Shaping a nanobody against a Flavobacterium ArsR family regulator

The starting design is a nanobody of 119 residues whose three binding loops, CDR1 to CDR3, sit against helices and both chain ends of its target, an ArsR family transcriptional regulator from Flavobacterium.

Target sequence: MLTESRVDILKIIHKNSKITIRELSENIGLSLSAIDKNLLFLKDLGILKRMKGANGGYWVIHFKLP

Starting nanobody: QVQLVESGGGLVQAGGSLRLSCGASGTGVSIFLAGWYRQASGKQRELVASITLFDETNYADSVKGRFTISRDNAKNTVYLQMNSLKPEDTAVYYCKALVVRGRSFEDYWGQGTQVTVSS

Here is the predicted structure of the unmutated complex.
């Protein structure tokens, strides 16, 4: 299920793919641990992937229309 | 399991309008992304319109300016407003959705609804 928090995480990442876990925690009002759990859920589903970049990591949201 | 149910098809005169609905059944269901496809007799199924969780939309060139896709997340429903219909729009219209339920992230198809546009 995409809870309100999980939808909010995806929407914030969609606007800013380089957002940090602390910024997500601050924007959503959840603990760092709760943000980590939601990110793990989204990654395990295959919706979200963490990528490495030259100046730190960034998030990718995977879309696929069959 | 999850089922997608289309409604709103029928027979309409050229220049008329129809609104298709696609409802996702089940508890704890979230539509991540959805699209309307159509298949005319003797042709391949084609994407007509799509919408993301972020309300970003995409349309086939043949329907731009005439069709509008929208969604109501509270109802787990996706709509296709079809205006200025032409005989060339005659087809079976299918809903397809990428759905989150529990730890499942899978595609589902509806059974289709017939749209017939007479000249």
């Amino acid at each position: 299920m995409l809870t309100e928090s999980r939808v909010d995480i995806l929407k914030i990442i969609h606007k800013n793919s380089k957002i940090t876990i602390r910024e997500l925690s601050e924007n959503i009002g959840l603990s760092l641990s709760a943000i980590d759990k939601n990110l793990l859920f989204l990654k395990d589903l295959g919706i979200l992937k963490r990528m490495k970049g030259a100046n730190g990591g960034y998030w990718v949201i995977h879309f696929k229309l069959p | 399991q999850v089922q997608l149910v289309e409604s709103g098809g029928g027979l309409v005169q050229a220049g008329g309008s129809l609104r298709l609905s696609c409802g996702a059944s089940g508890t704890g269901v979230s539509i991540f992304l959805a699209g309307w496809y159509r298949q005319a007799s003797g042709k391949q199924r084609e994407l007509v319109a799509s919408i993301t969780l972020f309300d970003e939309t995409n349309y086939a060139d043949s329907v731009k300016g005439r069709f509008t896709i929208s969604r109501d997340n509270a109802k787990n429903t996706v709509y296709l407003q079809m205006n200025s219909l032409k005989p060339e729009d005659t087809a079976v219209y299918y809903c397809k959705a990428l759905v989150v339920r529990g730890r499942s992230f899978e595609d589902y198809w509806g059974q289709g609804t017939q749209v017939t546009v007479s000249s």

Residues are numbered sequentially along each chain, with no antibody numbering scheme. In CDR1, S30 meets target L2, while F32 and L33 lie along the target's C-terminal tail. CDR2 sets F54 against the target helix carrying L10, K11 and H14. In CDR3, V100 and F105 cover target L45, and R103 forms a salt bridge with target D44.

All structures and outcomes here are computed, so each ranking reflects a predicted interface and no laboratory measurement. Substitutions are always in the nanobody, and each variant is compared with its parent, the best design so far.

Problem: F54 rests on target L10, K11, H14, I61 and F63, V100 covers target M1, L2 and L45, and R101 has no lasting partner. What does F54M/V100L/R101A do?

Solution: It ranks far worse. The variant cannot be placed reliably on the target, so no contacts are available to explain the loss.

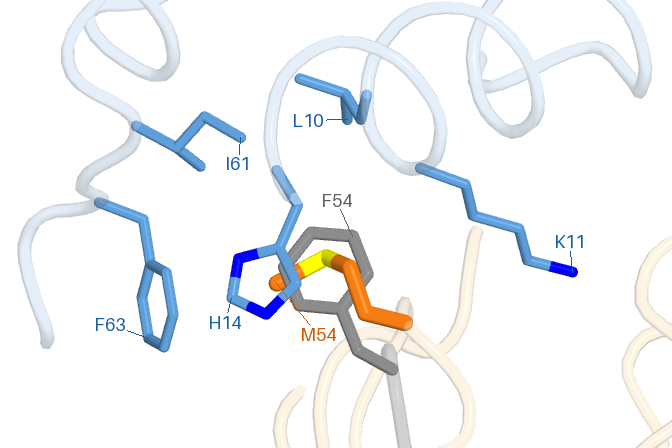
F54M is shown with target L10, K11, H14, I61 and F63, with the old side chain gray, the new one orange and the target's residues blue. Throughout, dashed lines are the polar contacts of just the one model drawn; a bond that most other predictions lack is treated as absent in the text.

Problem: S30 touches target L2 and hydrogen-bonds to its backbone, while F54 spans the target's helix, I61 and F63. How does S30F/F54L fare?

Solution: This variant ranks worse. F30 still touches target L2 but has no hydroxyl for the hydrogen bond, and L54 loses target L10 and I61. Either loss could contribute.

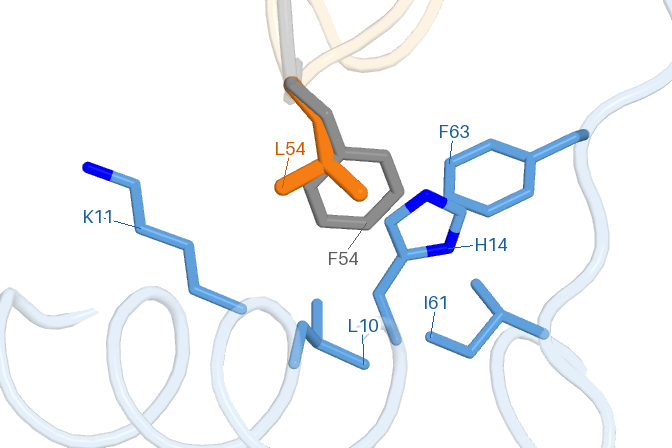
F54L appears beside target L10, K11, H14, I61 and F63.

Problem: T52 lies against target F63, and F105 against target L45 and I47. What follows from T52V/F105Y?

Solution: The pair ranks far worse, with no dependable placement. One site loses a hydroxyl and the other gains one near nonpolar residues, but which matters is unresolved.

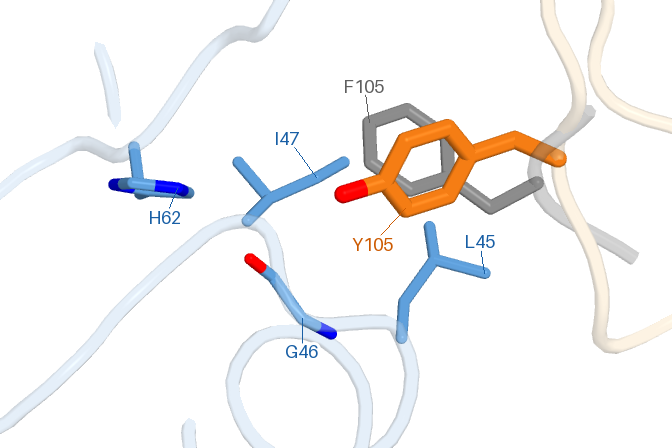
F105Y is drawn with target L45, G46, I47 and H62.

Problem: L33 leans on target L65, and F105 on target L45 and I47. How does L33D/F105L compare?

Solution: It ranks better and becomes the parent. D33 touches target F63 and L65 and hydrogen-bonds to the backbone of target K64 and L65, while L105 meets target K64. Binder L47 and S50 pick up target P66 as binder K96 leaves it. A carboxylate suits exposed backbone NH groups and plausibly anchors the tail, though F105L may share the credit.

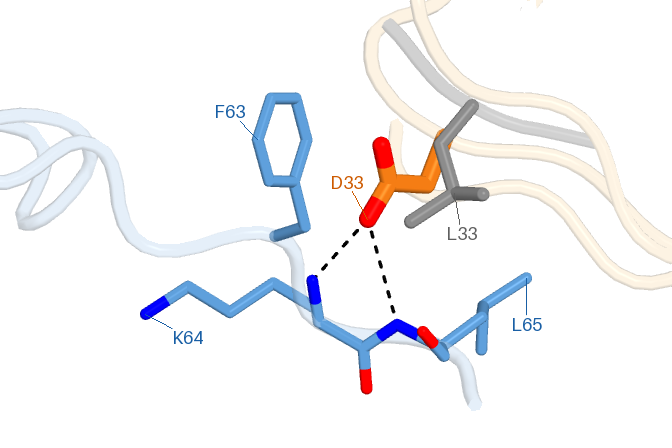
L33D is shown against target F63, K64 and L65.

Problem: F54 still occupies the patch between the target's helix and F63, and K96 now touches target L65. What comes of F54W/K96I?

Solution: The result ranks far worse. W54 keeps the old contacts and adds a hydrogen bond to the backbone of target L10, and I96 reaches target P66, but D33 loses its backbone bonds. The larger ring or the loss of lysine may unsettle the tail.

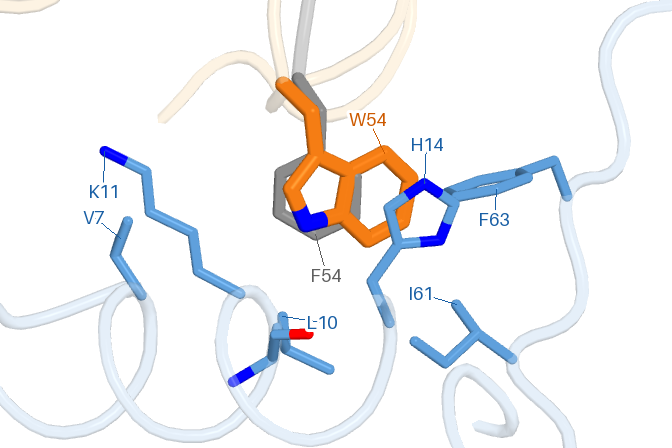
F54W sits among target V7, L10, K11, H14, I61 and F63.

Problem: I31 grazes target L2, F54 fills the helix patch, and E56 hydrogen-bonds to target H14. Where does I31L/F54R/E56S rank?

Solution: It ranks far worse, and its position on the target is uncertain. Putting a charge on a largely nonpolar patch may be costly, as may shortening the partner of target H14.

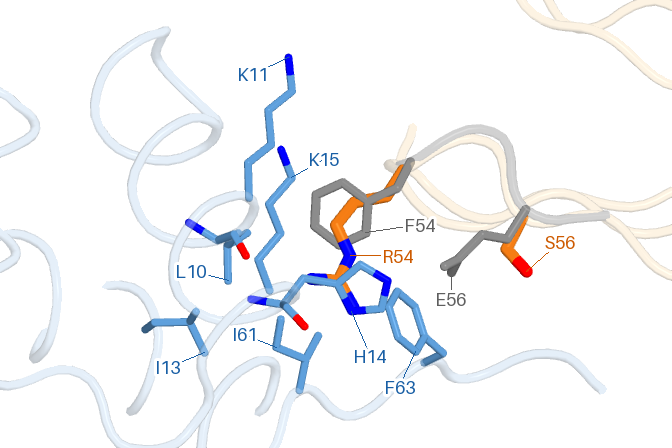
F54R and E56S are laid onto the parent's pose near target L10, K11, H14, I61 and F63.

Problem: S30 bonds to the backbone of target L2, and F32 nestles against target I47, H62, F63 and K64. What happens with S30Q/F32W?

Solution: This pair ranks far worse. The nanobody shifts, leaving W32 on target V7 and L10 and Q30 just brushing target T3 and V7, and D33 loses its backbone bonds. Tryptophan may be too bulky for the original site, although S30Q also removes a hydrogen bond.

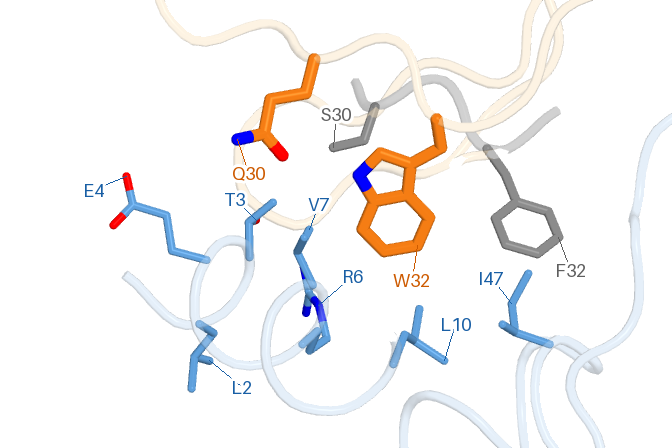
F32W and S30Q appear with target L2, T3, V7, L10 and I47.

Problem: F54 covers the helix patch, and L98 lies along target K64 and L65. What is the effect of F54Q/L98M?

Solution: The variant ranks far worse and finds no convincing pose. A polar amide may be a poor match for target L10 and F63, but L98M is not tested alone.

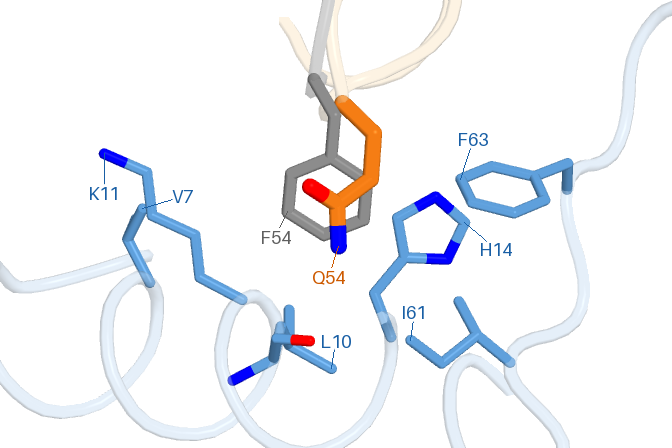
F54Q is laid onto the parent's pose beside target V7, L10, K11, H14, I61 and F63.

Problem: F32 and F54 both touch target F63, one beside target I47 and the other beside the helix. How does F32Q/F54W do?

Solution: It ranks far worse, without a trustworthy pose. Removing one ring and enlarging the other could spoil the fit around target F63, though no contacts confirm this.

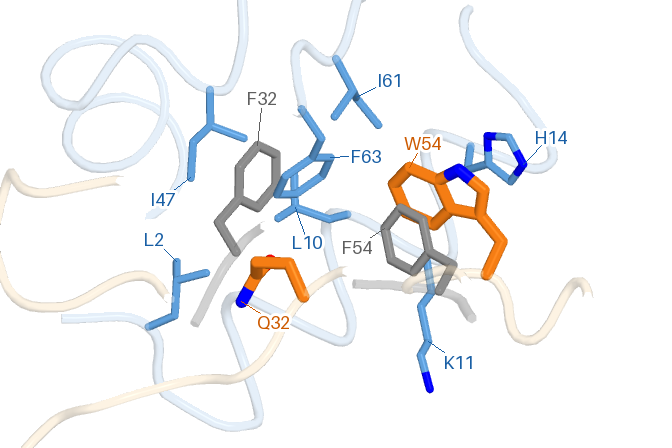
F54W and F32Q are drawn with target L2, L10, K11, H14, I47, I61 and F63.

Problem: F32 contacts target I47 and H62 through K64, while R103 rests on target F41 and pairs with target D44. What does F32Y/R103L bring?

Solution: The combination ranks worse. Y32 gains a hydrogen bond to the backbone of target H62, while L103 stays against target F41 and D44 but cannot form a salt bridge. Losing that charge pair may outweigh the new bond.

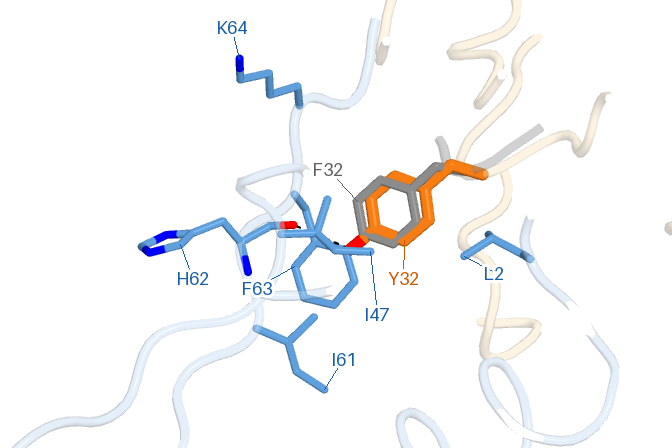
F32Y is shown beside target L2, I47, H62, F63 and K64.

Problem: G28 skims target M1, S30 bonds to target L2, and G102 shares a backbone hydrogen bond with target M1. How does G28P/S30R/G102F turn out?

Solution: It ranks far worse. P28 settles on target M1, F102 keeps the backbone bond, and R30 gains a salt bridge with target E4. However, the bond to target L2 disappears, as do bonds to target L65 and P66, and the new charge pair apparently does not compensate.

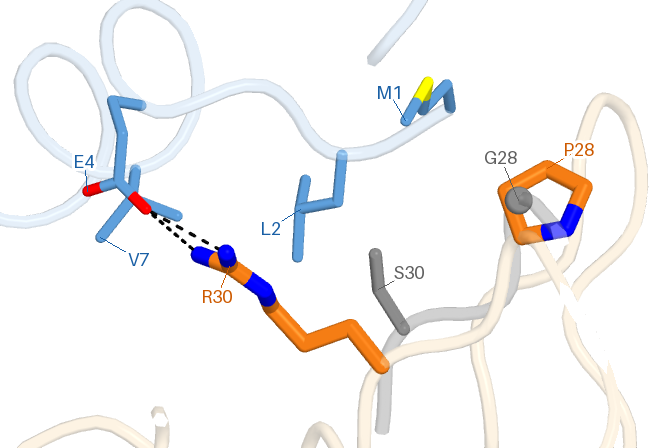
S30R and G28P appear near target M1, L2, E4 and V7.

Problem: F32 lies against target I47 and the tail, and F54 against the helix patch. What results from F32M/F54V?

Solution: This variant ranks far worse. M32 loses target H62 and K64, and V54 loses target I61, although binder D55 gains a salt bridge with target K11. The smaller side chains probably fill the surface less well.

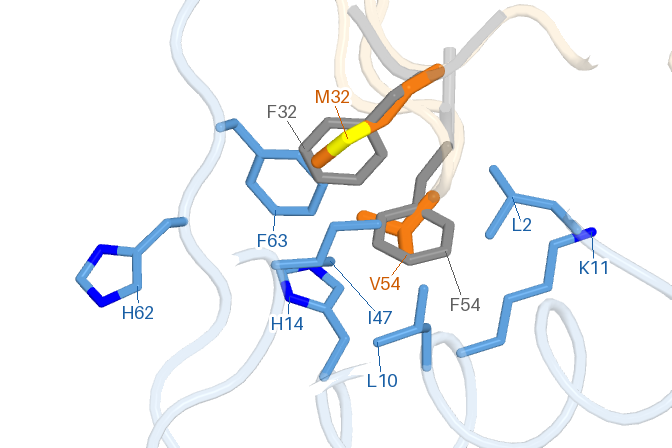
F54V and F32M are shown with target L2, L10, K11, H14, I47, H62 and F63.

Problem: I31 only brushes target L2, while F54 touches target L10, K11, H14, I61 and F63. How does I31L/F54L fare?

Solution: It ranks better, and both substitutions carry forward. L31 remains marginal and L54 keeps the patch except target I61, so the contacts do not explain the gain. Leucine is evidently acceptable here, which suggests that S30F contributes to the earlier S30F/F54L setback.

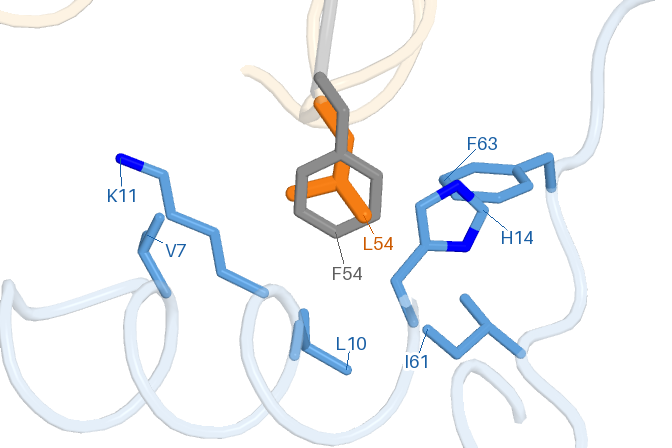
F54L is drawn among target V7, L10, K11, H14, I61 and F63.

Problem: D33 hydrogen-bonds to the backbone of target K64 and L65, and S104 scarcely reaches target L45. What does D33V/S104Y do?

Solution: The pair ranks far worse. V33 still touches target F63 and L65, but its side chain cannot accept hydrogen bonds. Since Y104 stays peripheral, the missing carboxylate is the likelier cause.

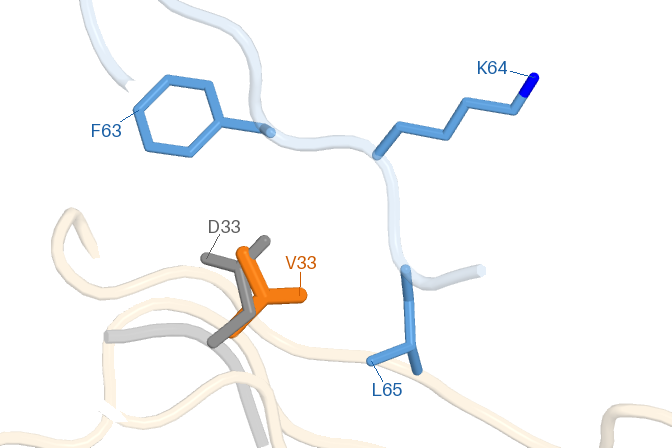
D33V appears against target F63, K64 and L65.

Problem: S30 and L53 both touch target L2, and S30 also bonds to its backbone. Where does S30T/L53F land?

Solution: It ranks far worse. T30 keeps the bond and F53 spreads onto target V7 and L10, but F32 loses target H62 and K64. Extra bulk may nudge CDR1 away from the tail.

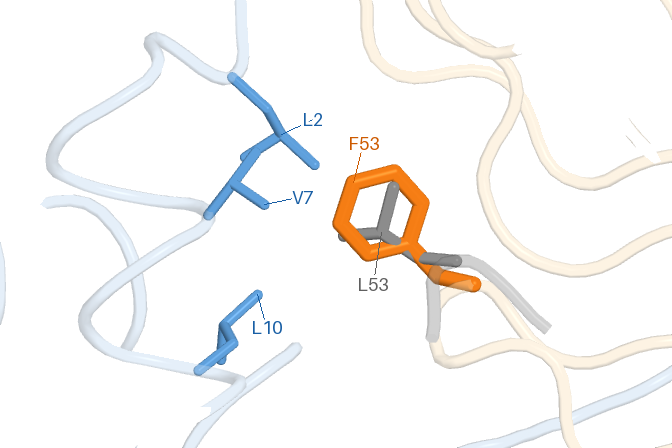
L53F is shown with target L2, V7 and L10.

Problem: D33 holds the tail's backbone, G102 now only grazes target M1 and F41, and S104 skims target L45. What follows from D33L/G102S/S104T?

Solution: This set ranks far worse. L33 lies along target F63 through L65 without hydrogen bonds, and binder L47 and S50 release target P66, while S102 gains a backbone bond to target M1. As with valine, nonpolar contact seems a poor replacement for aspartate's bonding.

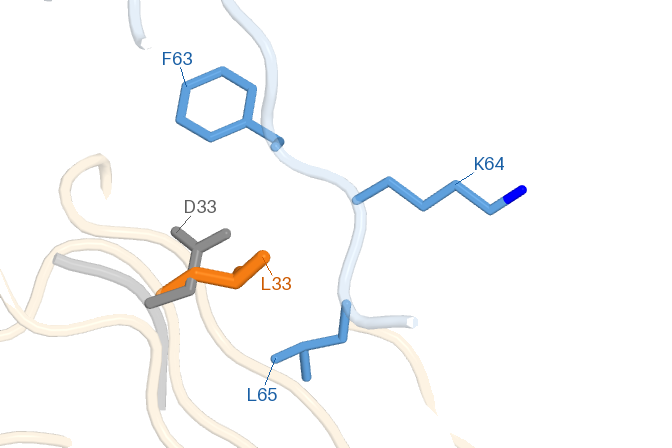
D33L is drawn beside target F63, K64 and L65.

Problem: V29 brushes target M1, F32 contacts target L2, I47 and H62 through K64, and L53 touches target L2. How does V29L/F32Y/L53I compare?

Solution: It ranks better and replaces the parent. Y32 retains the ring's contacts and bonds to the backbone of target H62, I53 adds target V7, and L29 stays marginal. D33 loses its bond to target L65 but keeps the one to target K64. The tyrosine hydroxyl plausibly helps now that R103 is retained, though no substitution is isolated.

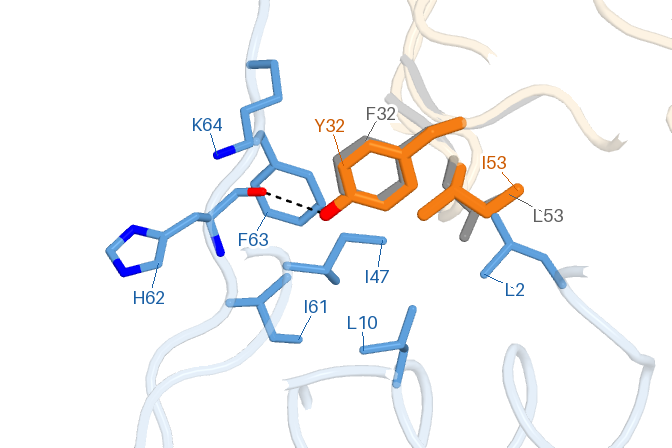
F32Y and L53I appear with target L2, L10, I47, H62, F63 and K64.

The best design overall carries V29L/I31L/F32Y/L33D/L53I/F54L/F105L. It ranks far better than the start, and its interface is predicted with confidence.

Final nanobody: QVQLVESGGGLVQAGGSLRLSCGASGTGLSLYDAGWYRQASGKQRELVASITILDETNYADSVKGRFTISRDNAKNTVYLQMNSLKPEDTAVYYCKALVVRGRSLEDYWGQGTQVTVSS

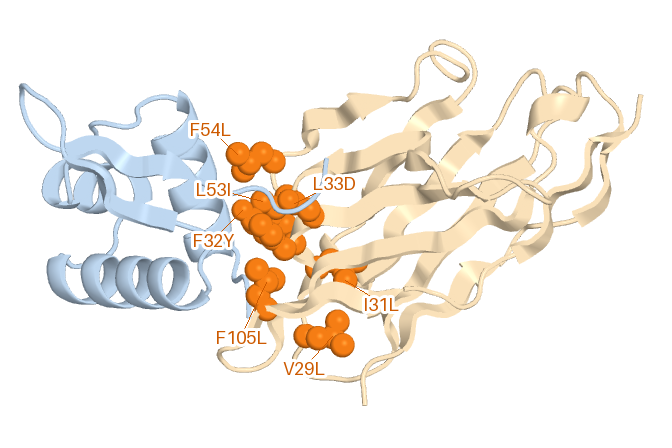
The whole final complex shows the target in pale blue and the binder in pale orange, with side chains that differ from the start as orange spheres.

The predictions favor a binder that combines nonpolar packing around target F63 with hydrogen bonds to the target's exposed backbone. CDR1 supplies those bonds through a small serine at 30 for target L2, a tyrosine at 32 for target H62, and an aspartate at 33 for target K64. CDR2 does best with moderately sized hydrophobic residues, isoleucine at 53 and leucine at 54, where phenylalanine also fits. The best design also keeps T52 on target F63, E56 bonded to target H14 and R103 paired with target D44, with nonpolar L98, V100 and L105 alongside.

Because substitutions come in groups, the warnings are inferences. The predictions disfavor variants with larger residues at binder position 30, tryptophan or nonaromatic residues at 32, nonpolar residues at 33, and polar, charged or oversized residues at 54, where variants with methionine or valine also fare poorly. Added contacts elsewhere are not expected to help if they loosen CDR1's hold on the target's tail.